# Minibinder variants against a PA domain-containing protein

Target sequence: MLLSFLLPVFISSVAAQNALFFYIDQPKQLSYTYQMQPSTSIGAPFPKYSYKKASLVYAHPAQGCQPLKNKLGPNEVVLLERGECSFVEKVINAENAGALIALITDSYAGTDEFVDMVTDSTERRAGIPAGYITGASGRRIRDFLLYSDGDIRLTIPLNHTLHMLRDIPSKPPWELW

Starting binder sequence: MSERRRRKRRAILASMTAAELAEELEFAKQSEYNSEEVLRIIRYQYHRQRRREARGGGRRRRQ

Backbone model:
Amino acid sequence: MLLSFLLPVFISSVAAQNALFFYIDQPKQLSYTYQMQPSTSIGAPFPKYSYKKASLVYAHPAQGCQPLKNKLGPNEVVLLERGECSFVEKVINAENAGALIALITDSYAGTDEFVDMVTDSTERRAGIPAGYITGASGRRIRDFLLYSDGDIRLTIPLNHTLHMLRDIPSKPPWELW
Amino acid sequence: MSERRRRKRRAILASMTAAELAEELEFAKQSEYNSEEVLRIIRYQYHRQRRREARGGGRRRRQ
């Protein structure tokens, strides 16, 4: 009797993965493939195609708990710091400033842990995608944006199938995953 | 384009309190992306902001 093995079934264990990736095209010292955790409870789904050569900028104010002073456009991804207010508030403020995508991190703690970006009691949802990156990567990205004169260009999100077939740099050396 | 990037960086640093800039200086000293110029800019903003806060303007903002 072979039928029990036709439960092709809930390979939903694979779908539970959730992780998405982006690649930093420049500068070379950051040119790795980064993992991010998306949240559709606070933001829009990421598209199935990539935005290429998008710019990454640091939020002002950093936590994004007040309207951003940044003047952002459709080619700019904004990096925000966790804390002081809800994740959904930060992403709404990023959207209102014109950002393409919001990335949230905790560079002050600098941990290698991901955080589930849960919504708040307001039932709001932003209209742009939101992803979380670990503080280990967020801190290095933040430090480059604040302490260097260079720009960051990135490809987000990545198609993992194409990425696996191409000679794309490995994960950042400071990440343990 | 590098002048625009420097202006954006200066704007972010100029919005920080003296306490935040003191912490920022320690971050910058440890960062692999620092330079003498960056450290000089952060120190300048720190002393400028500390002086402004000593004149009493900063106390009310820190409630």

All structures here were modelled, and every effect on binding was predicted from those models rather than measured.

## A28W and V38W

Binder Ala28 in helix 2 and Val38 in helix 3, which both lay against target Tyr147, were replaced with tryptophan. Computed binding went down sharply, and the mutant could not be placed reliably on the target. There was probably too little room around Tyr147, although either replacement could have been responsible.

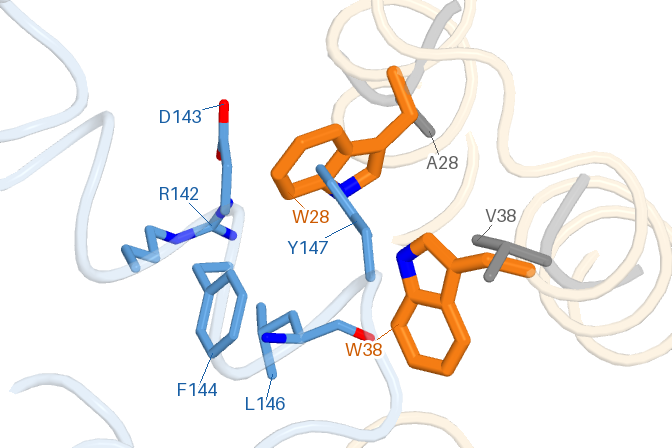
A28W and V38W overlaid on the parent's pose near target Tyr147, with old side chains gray, new ones orange and target residues blue. Dashes in these pictures mark polar contacts in a single prediction; the text counts only contacts that most of the models share.

## S31N

Ser31, a binder loop residue resting on target Asp143 and Tyr147, became asparagine. The mutant ranked far lower than the parent. No dependable binding mode emerged, suggesting that the larger amide fitted poorly between these target residues.

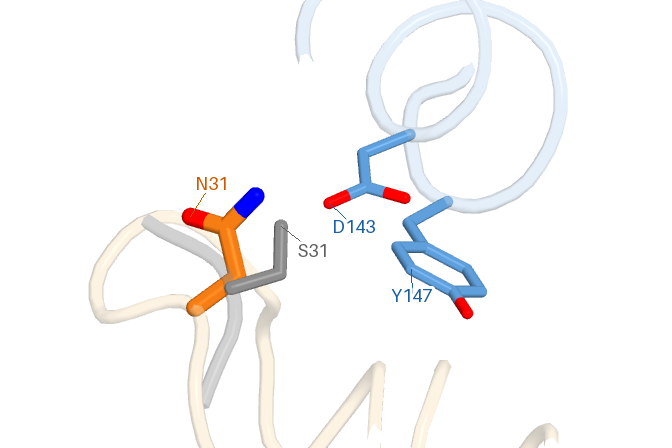
S31N overlaid on the parent's pose, with target Asp143 and Tyr147.

## R5N

Asparagine replaced Arg5 in binder helix 1, which had touched target Asp149 and Gly150 and formed a salt bridge with Asp151. Predicted affinity increased, and this mutant became the parent. Asn5 hydrogen-bonded to Asp151 and the backbone of Asp149, so this target loop may have favored well-placed hydrogen bonds over the charge pair.

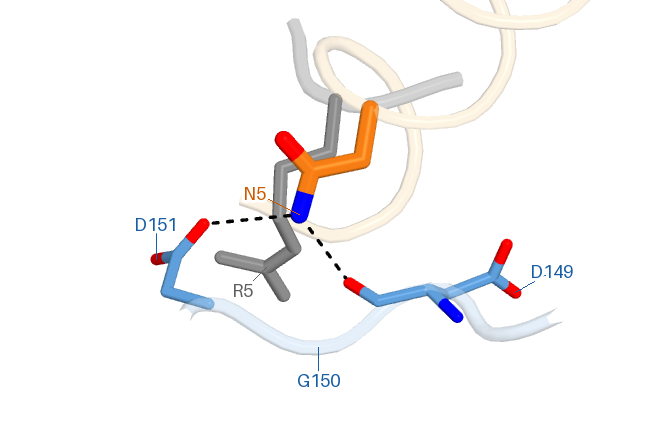
R5N beside target Asp149, Gly150 and Asp151.

## A11Y

Binder Ala11 in helix 1, which only grazed target His60, was changed to tyrosine. The mutant underperformed in silico. The new ring lay against target His60 and Lys69, and these added contacts did not explain the decline.

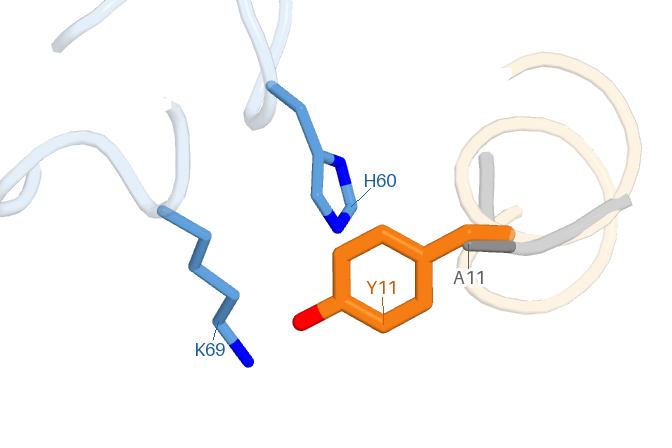
A11Y with target His60 and Lys69.

## R9P

Proline replaced binder Arg9, which had leaned on target Leu146 and formed a salt bridge with Asp149. The replacement was predicted to destabilize the complex severely, and no reliable pose was found. Proline lacks a backbone amide hydrogen and probably disrupted helix 1.

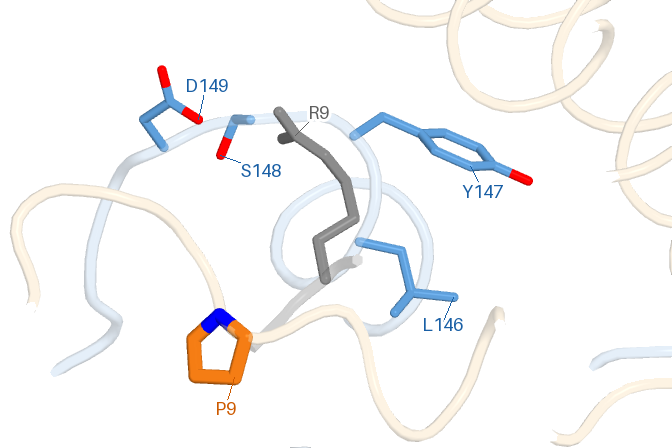
R9P overlaid on the parent's pose, near target Leu146 and Asp149.

## M16S

Met16, in the loop after binder helix 1, made only light contact with target Arg142 and was changed to serine. Predicted affinity decreased steeply, leaving no convincing docked structure. So faint a contact hardly accounted for this; methionine may instead have supported the binder's own fold.

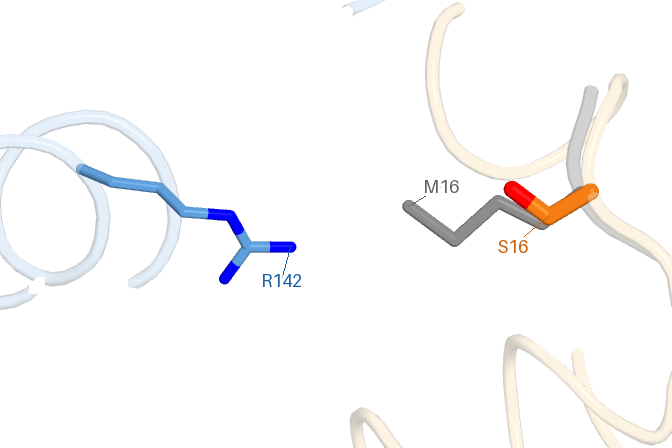
M16S overlaid on the parent's pose, with target Arg142.

## Y33F

Binder loop residue Tyr33, nestled against target Gln29, Asp143 and Phe144, became phenylalanine. Computed binding went up greatly, and Y33F was carried forward. Phe33 kept those contacts and also reached target Leu30. Losing the hydroxyl probably let the ring settle better into a partly hydrophobic site.

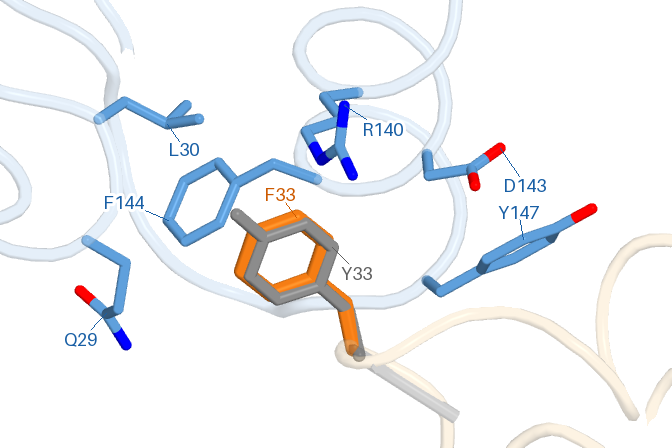
Y33F among target Gln29, Leu30, Asp143 and Phe144.

## S2T and E24M

Near the binder's N-terminus, Ser2 touched target Asp149, while Glu24 in helix 2 formed a salt bridge with target Arg142 and a hydrogen bond with Tyr147. Changing them to threonine and methionine, respectively, gave a mutant that ranked lower. Thr2 only brushed target Asp151, and Met24 lay against Leu146 and Tyr147. Losing the glutamate's polar bonds was a plausible cause, but the replacements were not separated and contacts also shifted elsewhere.

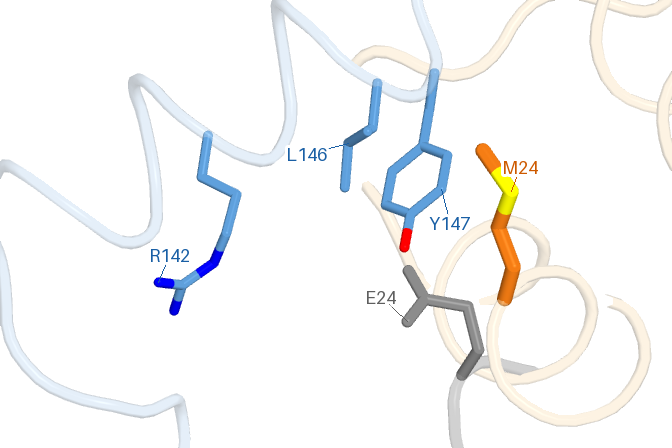
E24M with target Arg142, Leu146 and Tyr147.

## E24G

Binder Glu24, the partner of target Arg142 and Tyr147, was next replaced alone with glycine. Computed binding fell heavily, and the binder's placement became uncertain. Glycine could supply neither side-chain bond and may also have loosened helix 2.

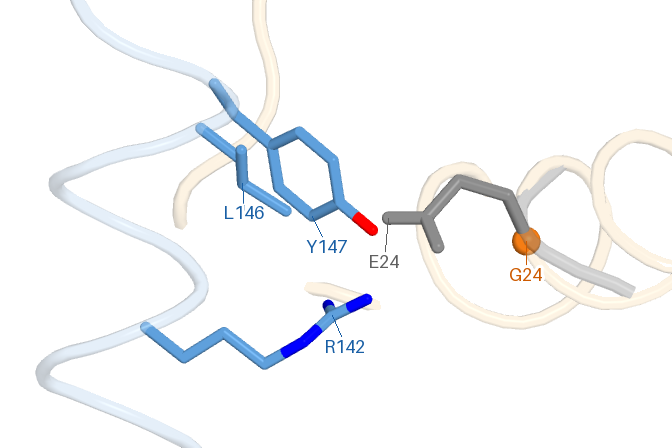
E24G overlaid on the parent's pose, near target Arg142 and Tyr147.

## N5R and R9K

Binder Asn5, by now hydrogen-bonded to target Asp151 and the Gly150 backbone, reverted to arginine, while Arg9, which contacted target Leu146 and Asp149, became lysine. Predicted affinity decreased. Arg5 regained its salt bridge to Asp151, whereas Lys9 stayed on Leu146 and bonded to the target's Ser148 backbone without bridging to Asp149. Given the R5N result, arginine at position 5 probably contributed to the decline.

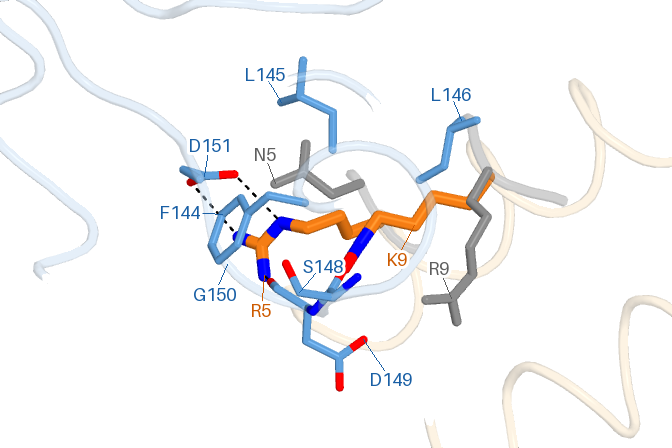
N5R and R9K near target Leu146, Ser148, Asp149 and Asp151.

## N5K and R9L

Lysine replaced binder Asn5 beside target Gly150 and Asp151, and leucine replaced binder Arg9 beside target Leu146 and Asp149. This mutant outperformed the parent in silico and took its place. Lys5 hydrogen-bonded to the target backbone at Leu145 and Gly150, Leu9 merely skimmed Leu146, and binder Ser2 gained hydrogen bonds to Asp149. The lysine may have suited exposed carbonyls at the end of the target helix, although neither replacement was tested alone.

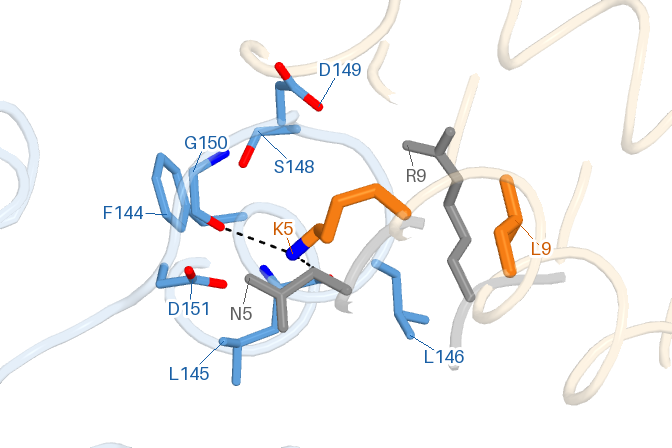
N5K and R9L near target Leu145, Leu146, Asp149 and Gly150.

## E32R

Binder loop residue Glu32, which formed a salt bridge with target Arg140, was switched to arginine. Computed binding went down. Arg32 found no lasting partner on the target, probably because the charge reversal turned attraction into repulsion.

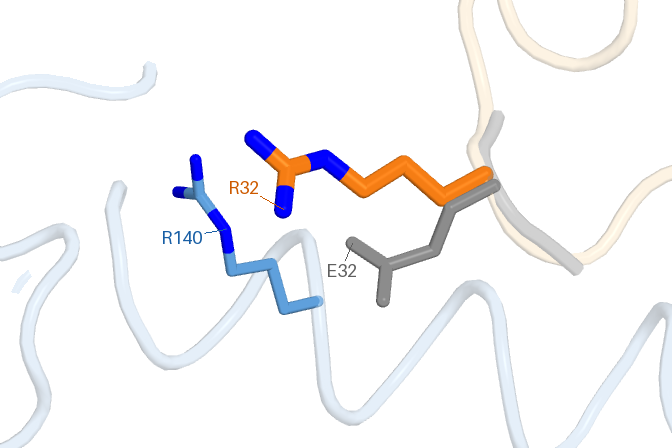
E32R beside target Arg140.

## L9I and S31R

Isoleucine replaced binder Leu9, which lightly touched target Leu146, and arginine replaced binder Ser31, which hydrogen-bonded to target Asp143 and sat against Tyr147. The mutant ranked far lower and yielded no trustworthy pose. Together with S31N, this suggested crowding at position 31, though a contribution from L9I could not be excluded.

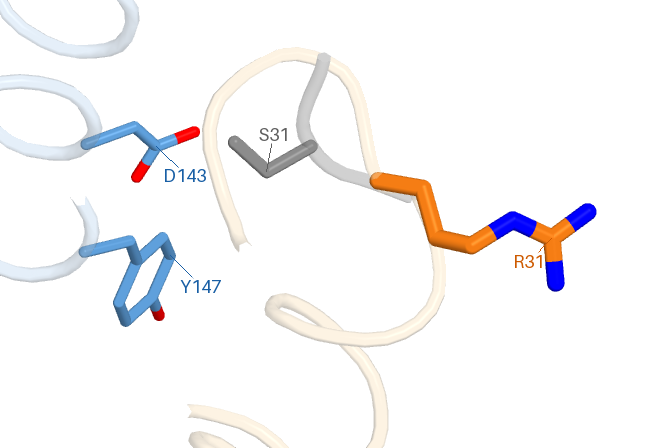
S31R overlaid on the parent's pose, with target Asp143 and Tyr147.

## K5R and F27Y

Binder Lys5, bonded to the target backbone at Leu145 and Gly150, became arginine, and Phe27 in helix 2, lying against target Tyr108 and Arg139, became tyrosine. The pair was predicted to destabilize the complex. Arg5 added backbone hydrogen bonds and a salt bridge to target Asp151, and Tyr27 bonded to the Tyr108 backbone, but binder Arg4 lost its own bridge to Asp151. That loss, or the cost of burying polar groups, may have outweighed the gains.

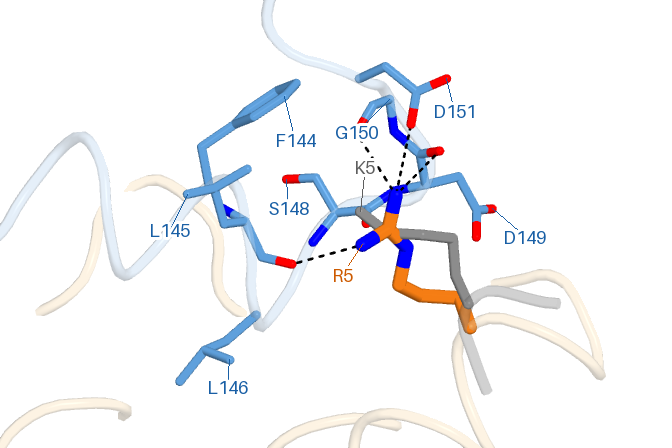
K5R with target Leu145, Ser148, Asp149, Gly150 and Asp151.

## S15D and F27I

Aspartate replaced Ser15 in binder helix 1, which had no persistent target contact, and isoleucine replaced binder Phe27 next to target Tyr108 and Arg139. Predicted affinity increased, and both replacements were kept. Asp15 formed a hydrogen bond with target His60 and a salt bridge with Lys69, while Ile27 fitted against target Tyr108 and Tyr147. The new polar bonds, the altered packing or both could have helped.

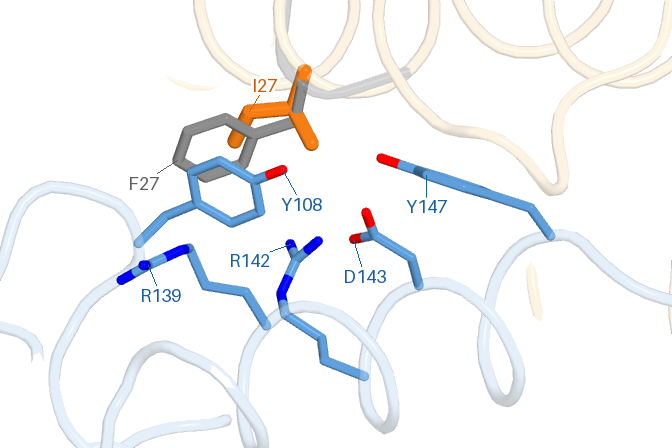
F27I among target Tyr108, Arg139 and Tyr147.

## S2K and E24Y

Binder Ser2, hydrogen-bonded to target Asp149, became lysine, and binder Glu24, paired with target Arg142 and Tyr147, became tyrosine. The mutant underperformed in silico by a wide margin. Lys2 had no stable contact, and Tyr24 lay on Tyr147 and bonded to the target's Leu146 backbone. Elsewhere, binder Glu37 came close to the like-charged Asp149. Lost polar bonds at both positions, together with this repulsion, probably contributed.

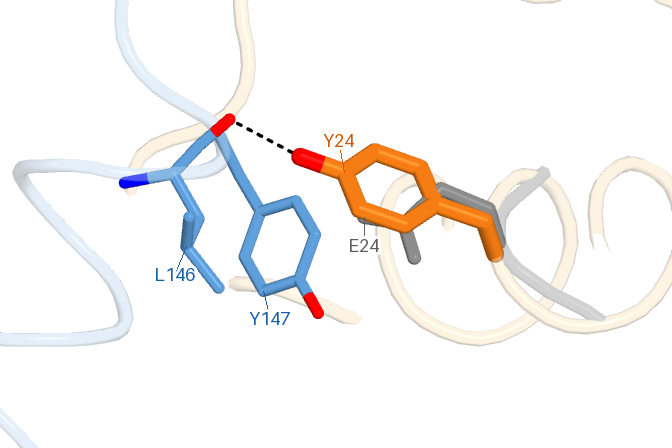
E24Y near target Leu146 and Tyr147, with the parent overlaid on the mutant's pose.

## E24Y and I27M

Tyrosine again replaced binder Glu24, the partner of target Arg142 and Tyr147, this time with methionine in place of binder Ile27, which touched target Tyr108 and Tyr147. Computed binding went down. Tyr24 contacted target Leu146 and Tyr147, Met27 retained only Tyr147, and binder Ser2 lost its bonds to target Asp149. As in the other Glu24 mutants, the missing Arg142 salt bridge was a likely factor.

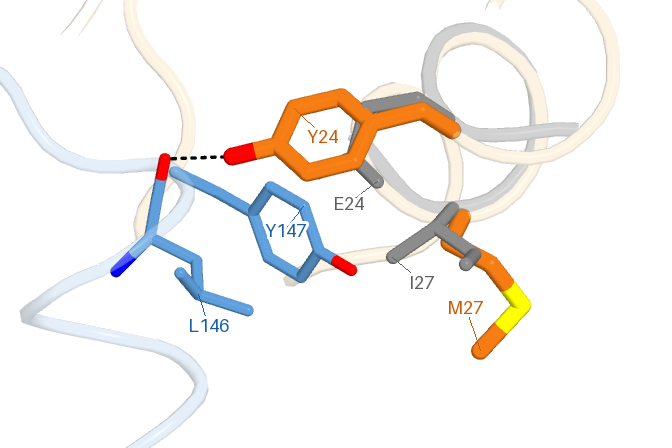
E24Y and I27M near target Leu146 and Tyr147, with the parent overlaid on the mutant's pose.

## D15T

Threonine replaced binder Asp15, which had bonded to target His60 and Lys69. The mutant ranked lower. Thr15 still touched His60 but made neither the hydrogen bond nor the salt bridge, suggesting that the carboxylate was useful in its own right.

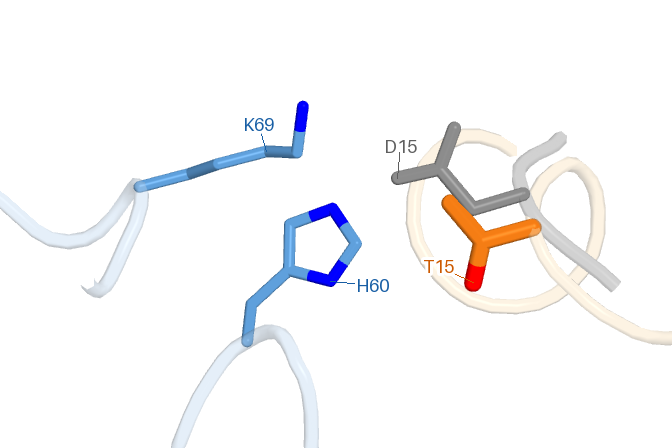
D15T with target His60 and Lys69.

## M1Q and F33L

Binder Met1, resting on target Tyr147, became glutamine, and binder Phe33, surrounded by target Gln29, Arg140, Asp143 and Phe144, became leucine. Predicted affinity decreased sharply. Gln1 made no consistent contact, Leu33 reached only Asp143 and Phe144, and binder Glu32 lost its salt bridge to Arg140. Leucine probably filled the site less well than the ring, although M1Q may have shared the responsibility.

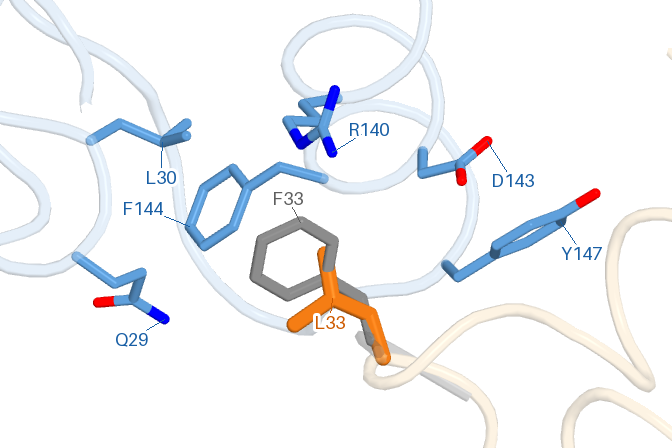
F33L among target Gln29, Arg140, Asp143 and Phe144.

## R5K, R9L, S15D, F27I and Y33F combined

The best design was the parent established by S15D and F27I. It differed from the start by R5K, R9L, S15D, F27I and Y33F, ranked far higher, and had a confidently predicted interface.

Final binder sequence: MSERKRRKLRAILADMTAAELAEELEIAKQSEFNSEEVLRIIRYQYHRQRRREARGGGRRRRQ

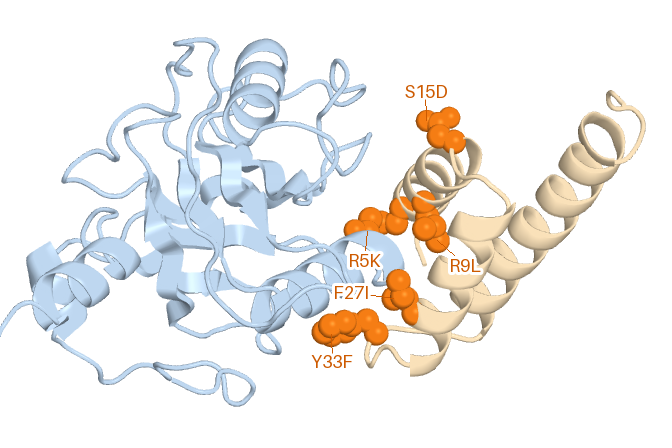
The final complex, with the target pale blue, the binder pale orange and side chains that differ from the start shown as orange spheres.

## What the predictions favored

The modelled interface centered on target Tyr147, which was surrounded by binder Met1, Glu24, Ile27, Ala28, Ser31, Val38 and Ile42. The predictions favored compact side chains here, with serine at 31 and modest hydrophobic residues at 27, 28 and 38. Nearby, phenylalanine at binder position 33 gave the clearest gain, lying against target Gln29, Asp143 and Phe144.

Around this core, the predictions favored acidic residues at binder positions 15, 24 and 32, facing target Lys69, Arg142 and Arg140, respectively. At the target's Asp149 loop, the preferred arrangement used hydrogen bonds from binder Ser2 and Lys5, with the lysine tested only alongside leucine or isoleucine at position 9.

On the binder, the predictions argued against larger residues at 31, paired tryptophans at 28 and 38, proline at 9, arginine at 5, tyrosine at 11 or 33, serine in place of Met16, and removal of the acidic anchors. Extra contacts alone did not reliably raise computed binding.